# Reading a nanobody interface on lactoylglutathione lyase

The target, lactoylglutathione lyase: MIDHLGISVSNVTQAKTFYTSALAPLGYSLIIEFDGTQPGGFIGAGYGVAPKPDFWIAQGKPQLPPVHVAFRATTRAEVAAFHAAALAAGGKDNGGPGLRPHYHPNYYGAFVLDADGNNIEAVCHAPE

The starting nanobody: QWQLVESGGGLVQAGGSLRLSCTASGFTLGGYDVAWYRQTAGNEREWVAFIRTTGTPYYAKSVKGRFTISRDNAKNTVYLQMNSLKPEDTAVYYCATAEYDLKTYDTDYYWGQGTPVTVSS

Backbone model:
Amino acid sequence: MIDHLGISVSNVTQAKTFYTSALAPLGYSLIIEFDGTQPGGFIGAGYGVAPKPDFWIAQGKPQLPPVHVAFRATTRAEVAAFHAAALAAGGKDNGGPGLRPHYHPNYYGAFVLDADGNNIEAVCHAPE
Amino acid sequence: QWQLVESGGGLVQAGGSLRLSCTASGFTLGGYDVAWYRQTAGNEREWVAFIRTTGTPYYAKSVKGRFTISRDNAKNTVYLQMNSLKPEDTAVYYCATAEYDLKTYDTDYYWGQGTPVTVSS
Repeated sequence: MIDHLGISVSNVTQAKTFYTSALAPLGYSLIIEFDGTQPGGFIGAGYGVAPKPDFWIAQGKPQLPPVHVAFRATTRAEVAAFHAAALAAGGKDNGGPGLRPHYHPNYYGAFVLDADGNNIEAVCHAPE
Repeated sequence: QWQLVESGGGLVQAGGSLRLSCTASGFTLGGYDVAWYRQTAGNEREWVAFIRTTGTPYYAKSVKGRFTISRDNAKNTVYLQMNSLKPEDTAVYYCATAEYDLKTYDTDYYWGQGTPVTVSS
């Protein structure tokens, strides 16, 4: 399993708006943030299930090519809620909630691009 | 020297209340996120509650609605108010500061000594 992950984003303020909304249906919350006032000048945020931030965004040069990250959802409703929240927060639609049976019969996923083109997915494998 | 000292533990009957304190000496606690963990013999420490430097609290499902974490930076102290205690809350309670490595995104914990809590039926 991945213990933690960090990505660079071009605009942390904009990315916080997106990720705070998009990840909330998946049980994530903003755990910690930095505005650059501490030594080193880091600007970023850590998301996760308290107390552990395991998904970080940091002000910097975005990765090229953009990254793909899939978050595991418990229910198909959570996948749909992720997609709606991410779009409402300014994400770009990259695949609506639905079955992808050529992966496997219960693969239910949704995809949204963040402002830097990173492809963010929520996926549920549980049958309905 | 940097120290975290928990206090306020003891014996209480089921349904009762206790207030734990986590007091720092040698450093300013207000600059750190603080967690409470608990541990029973032979088990790993279980997360209980977490409070950010801003005062935003988080709770484990097993204690939500019964426990309240708060901070008083003027007293260099974080509190855990434990209400409606159950026998399964019996454990040694530890506070810890959380510090984040901004290059690796690792979390480093600095632990107190622990305070025992016993909840009798």

Residues are numbered sequentially along each chain, not by an antibody scheme. All structures and binding outcomes here were computed, not measured.

The site was largely nonpolar. The binder's framework residue W47 and its CDR2 loop covered the target's L30 and I31, on a strand, and A50 and P51, on a loop. CDR3 lay against the target's aromatic patch of F34, F42 and W56, and reached a polar edge at D3 and H4.

## The polar edge and the strand

The variant D106->N, in CDR3, scored level with the starting design and was set aside. The aspartate had sat near the target's D3, pairing two negative charges. Asparagine removed that pairing and only grazed the target's H4, while the binder's F50 lost its packing on I31. Neutralizing the charge brought no net gain.

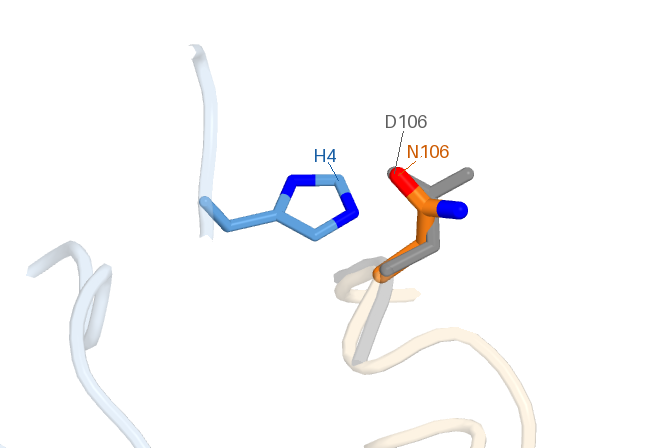
D106->N beside the target's H4, with the old side chain in gray, the new one in orange and target residues in blue. In every panel, a dashed line is a polar contact in that particular model; the text goes by what most predictions agree on, which may be fewer bonds.

Y58->F, in CDR2, was predicted to bind better and became the working design. Tyrosine had hydrogen-bonded to the backbone of the target's L30 and rested against A50. Phenylalanine gave up the bond, kept A50 and added I31, suggesting that nonpolar contact was worth more here than the hydroxyl.

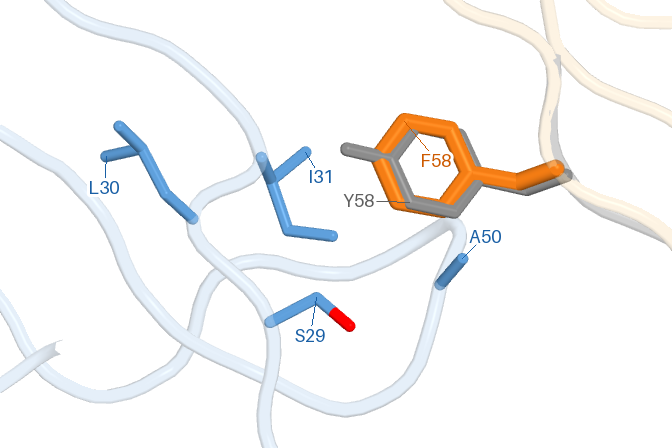
Y58->F with the target's S29, L30, I31 and A50.

## The rings around the target's proline loop

For Y100->W, in CDR3, the predicted effect was neutral. Tyrosine already lay against the target's I32, P53 and W56, and tryptophan extended that reach to F34. The extra contact brought no evident benefit, so tyrosine stayed.

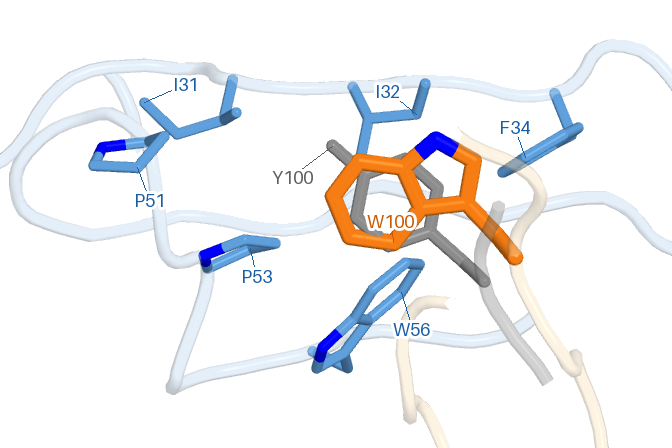
Y100->W among the target's I32, F34, P53 and W56.

The CDR2 swap F50->E scored below the working design and was dropped. Phenylalanine had spanned the target's I31 and P51, whereas glutamate merely brushed P51, and the binder's F58 lost its hold on I31 and A50. A charged group was probably a poor substitute for a ring between these hydrocarbon side chains.

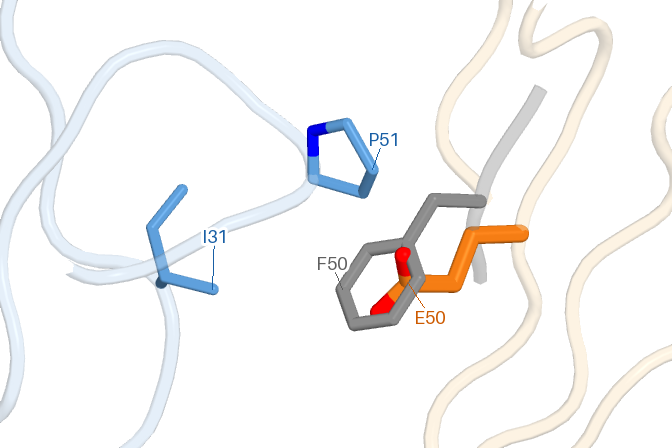
F50->E with the target's I31 and P51.

## CDR1 and the length of CDR3

Y32->F + D106->R was predicted to be advantageous, and both swaps entered the working design. The binder's position 32, in CDR1, made no lasting target contact with either ring. At 106, arginine removed the negative charge near the target's D3 and lightly touched H4. A positive charge may have suited that edge, but this variant could not apportion the gain between the swaps.

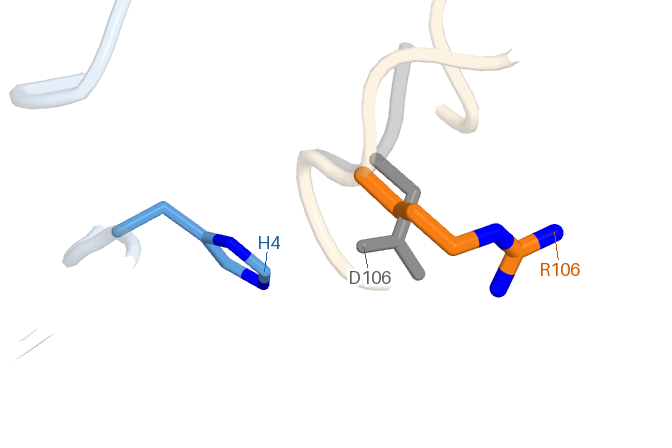
D106->R beside the target's H4.

A98->I + D101->Y, both in CDR3, was predicted to bind worse, and the pair was not kept. Neither original residue had held steadily to the target, nor did the new tyrosine. Isoleucine reached the target's P51, as did the framework's Y37. However, the binder's R52 lost its backbone hydrogen bond and packing at I31, along with a salt bridge it had by then formed to the target's E33. Either swap could have been responsible.

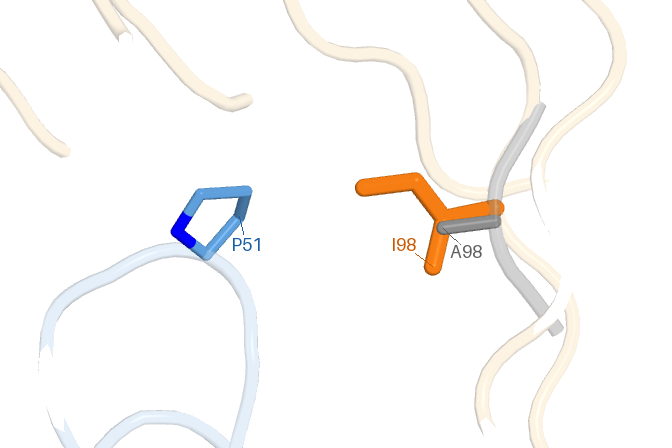
A98->I, from the paired swap, beside the target's P51.

The CDR3 swap L102->V was predicted to be tolerated, without a gain, so leucine remained. Leucine had contacted the target's F34, F42 and W56. The shorter valine kept F34 and F42, while the binder's Y105 picked up H4. A smaller aliphatic side chain apparently sufficed on this patch.

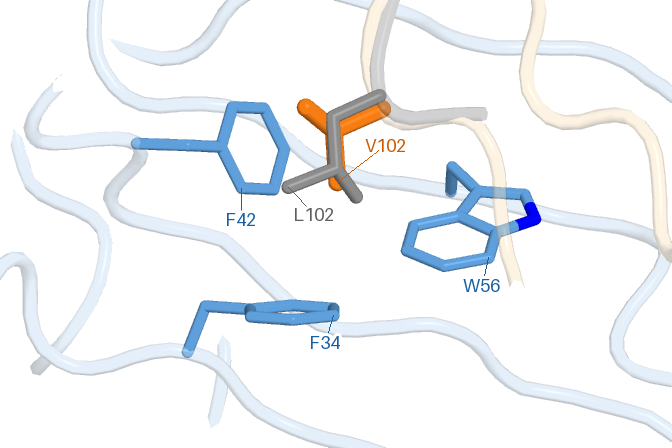
L102->V with the target's F34, F42 and W56.

## The two flanks of the site

With F58->A, in CDR2, the predicted effect was negative, and phenylalanine stayed. In the working design the ring rested on the target's A50, while alanine made no lasting contact. A methyl group was presumably too short to cover that surface.

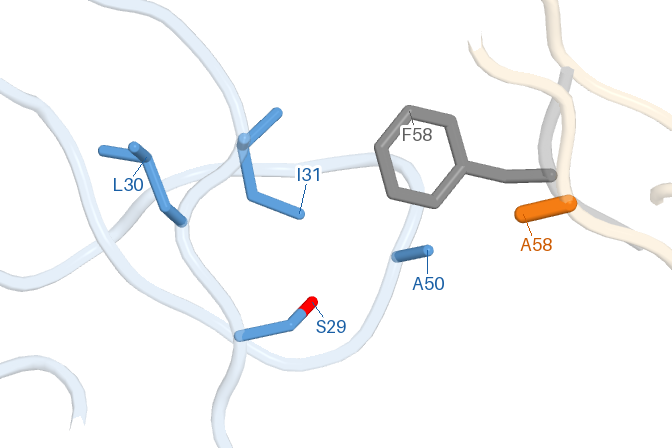
F58->A with the target's S29, L30, I31 and A50.

R106->Q, in CDR3, scored below the working design and was discarded. Arginine had only skimmed the target's H4, and glutamine skimmed D3 and H4. The binder's Y100 and Y105 even gained packing on F34 and H4, respectively, so the contacts did not explain the decline. Since neutral asparagine had not helped either, a longer-range attraction between arginine and D3 was a plausible reading.

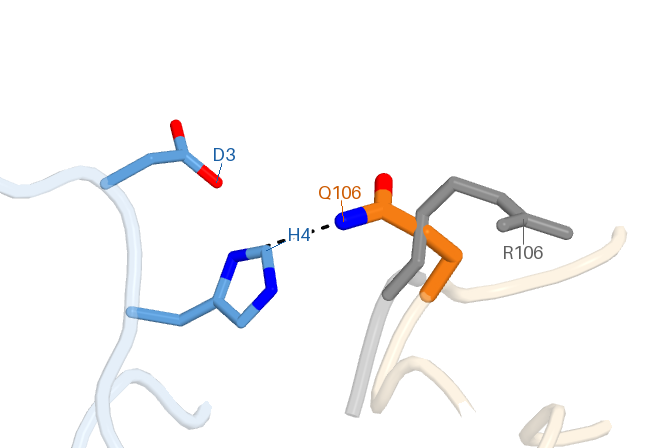
R106->Q beside the target's D3 and H4.

## The aromatic patch

L102->F was predicted to bind far worse and was rejected. Leucine had fitted against the target's F34, F42 and W56, but with phenylalanine the nanobody could not be placed reliably, leaving no new contacts to read. Given that valine had been tolerated, the ring was probably too bulky or rigid for the space.

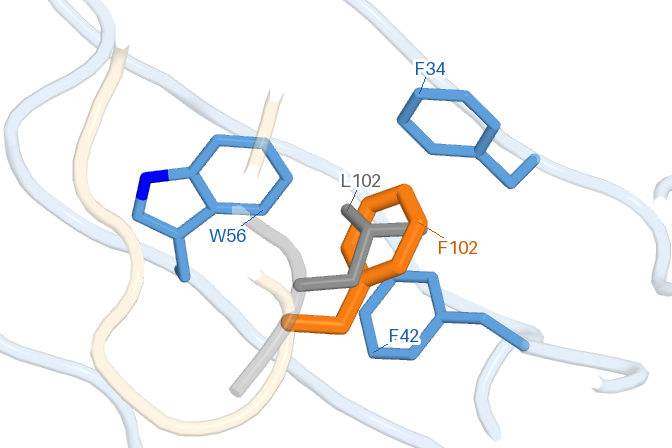
L102->F with the target's F34, F42 and W56.

Further along CDR3, Y105->S was predicted to be severely damaging, so tyrosine was retained. Its ring had covered the target's G6, F42 and W56, whereas the serine variant yielded no trustworthy complex. Glycine's lack of a side chain can leave a hollow on a strand, which tyrosine may have filled and serine could not.

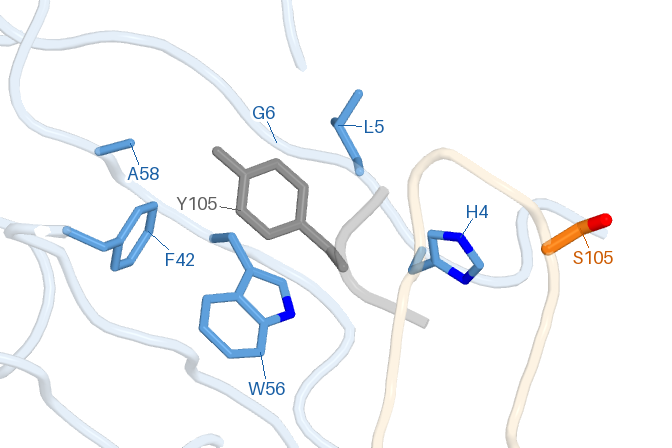
Y105->S laid onto the earlier design's pose, with the target's H4, G6, F42 and W56.

## Across the binder's loops

G31->T, in CDR1, scored about the same as the working design and was not adopted. Neither residue engaged the target steadily. The binder's R52 lost its salt bridge to the target's E33, which suggested that this bridge contributed little.

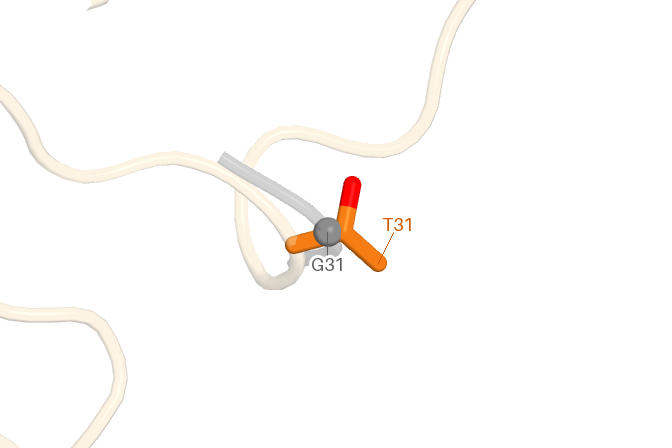
G31->T, with no target residue near enough to be drawn.

The variant F58->L was predicted to bind worse, leaving the working design unchanged. Where phenylalanine had pressed on the target's A50, leucine made only glancing contact with S29, L30, I31 and A50. The binder's R52 also lost its I31 packing and E33 bridge. Taken with the alanine result, this implied that position 58 needed a broad, flat ring more than hydrophobicity alone.

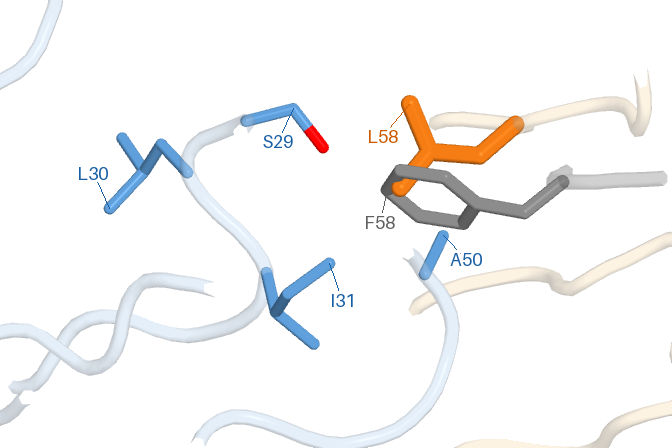
F58->L with the target's S29, L30, I31 and A50.

For R52->W, in CDR2, the predicted effect was strongly negative, and arginine stayed. It had hydrogen-bonded to the backbone of the target's I31, packed against that residue and paired with E33. The tryptophan variant had no dependable binding geometry. A stiff indole probably could not reproduce the way a long, flexible hydrogen-bond donor met the strand.

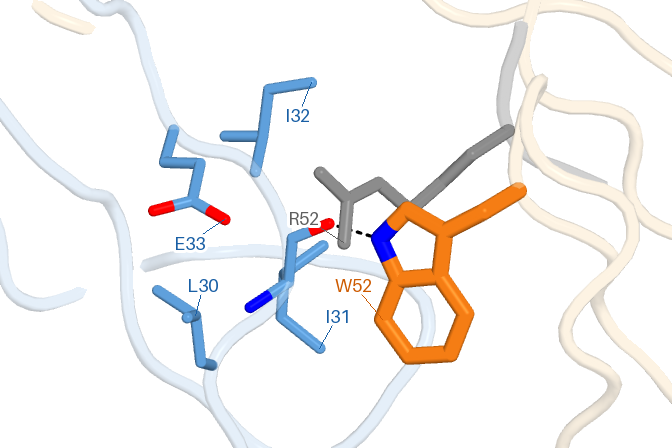
R52->W along the target's L30, I31, I32 and E33.

A98->I, on its own, scored above the working design and was carried forward. Where alanine had made no steady contact, isoleucine settled against the target's P51. The binder's A35 and Y37 joined it there, and W47 reached the target's V49, probably enclosing the loop more snugly. The binder's R52 lost the E33 bridge but kept its backbone hydrogen bond. The earlier pair's decline therefore pointed to D101->Y, alone or in combination with isoleucine.

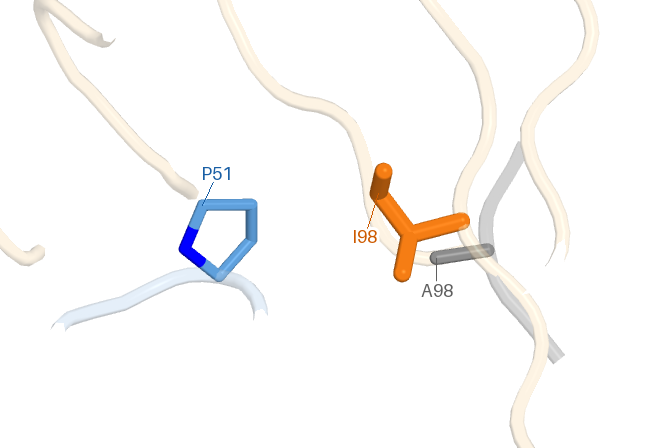
A98->I as a single swap beside the target's P51.

## The interface as a whole

The best design carried Y32->F + Y58->F + A98->I + D106->R. It was predicted to bind far better than the start, and its interface was modelled with confidence.

Its sequence: QWQLVESGGGLVQAGGSLRLSCTASGFTLGGFDVAWYRQTAGNEREWVAFIRTTGTPFYAKSVKGRFTISRDNAKNTVYLQMNSLKPEDTAVYYCATIEYDLKTYRTDYYWGQGTPVTVSS

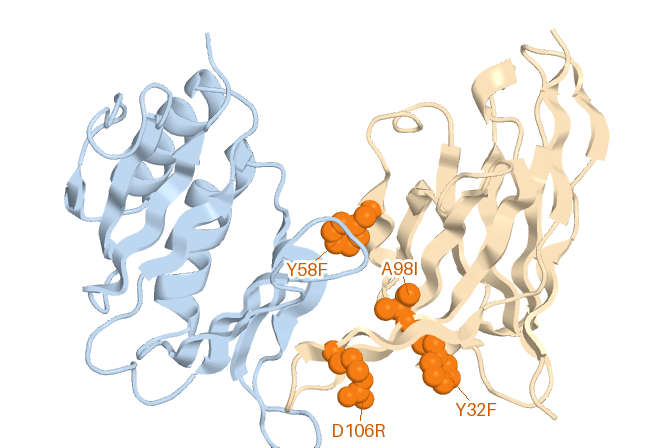
The whole final complex, with the target in pale blue, the binder in pale orange and the side chains that differ from the start as orange spheres.

The predictions favored a binder that wrapped the target's V49, A50 and P51 in hydrophobic side chains. Isoleucine at 98 and phenylalanine at 50 and 58 supplied that cover, alongside A35, Y37 and W47. They also favored arginine at 52, whose bond to the target's I31 backbone appeared to matter more than its salt bridge.

Against the aromatic patch, the predictions favored tyrosine at binder position 105, leucine or valine at 102, and tyrosine or tryptophan at 100. At the polar edge, where the binder's T104 made a backbone hydrogen bond to the target's H4, they preferred arginine to glutamine at 106.

The swaps most worth avoiding, by their predicted cost, were tryptophan at 52, phenylalanine at 102 and serine at 105. Glutamate at 50, alanine or leucine at 58, and tyrosine at 101 alongside I98 were also disfavored.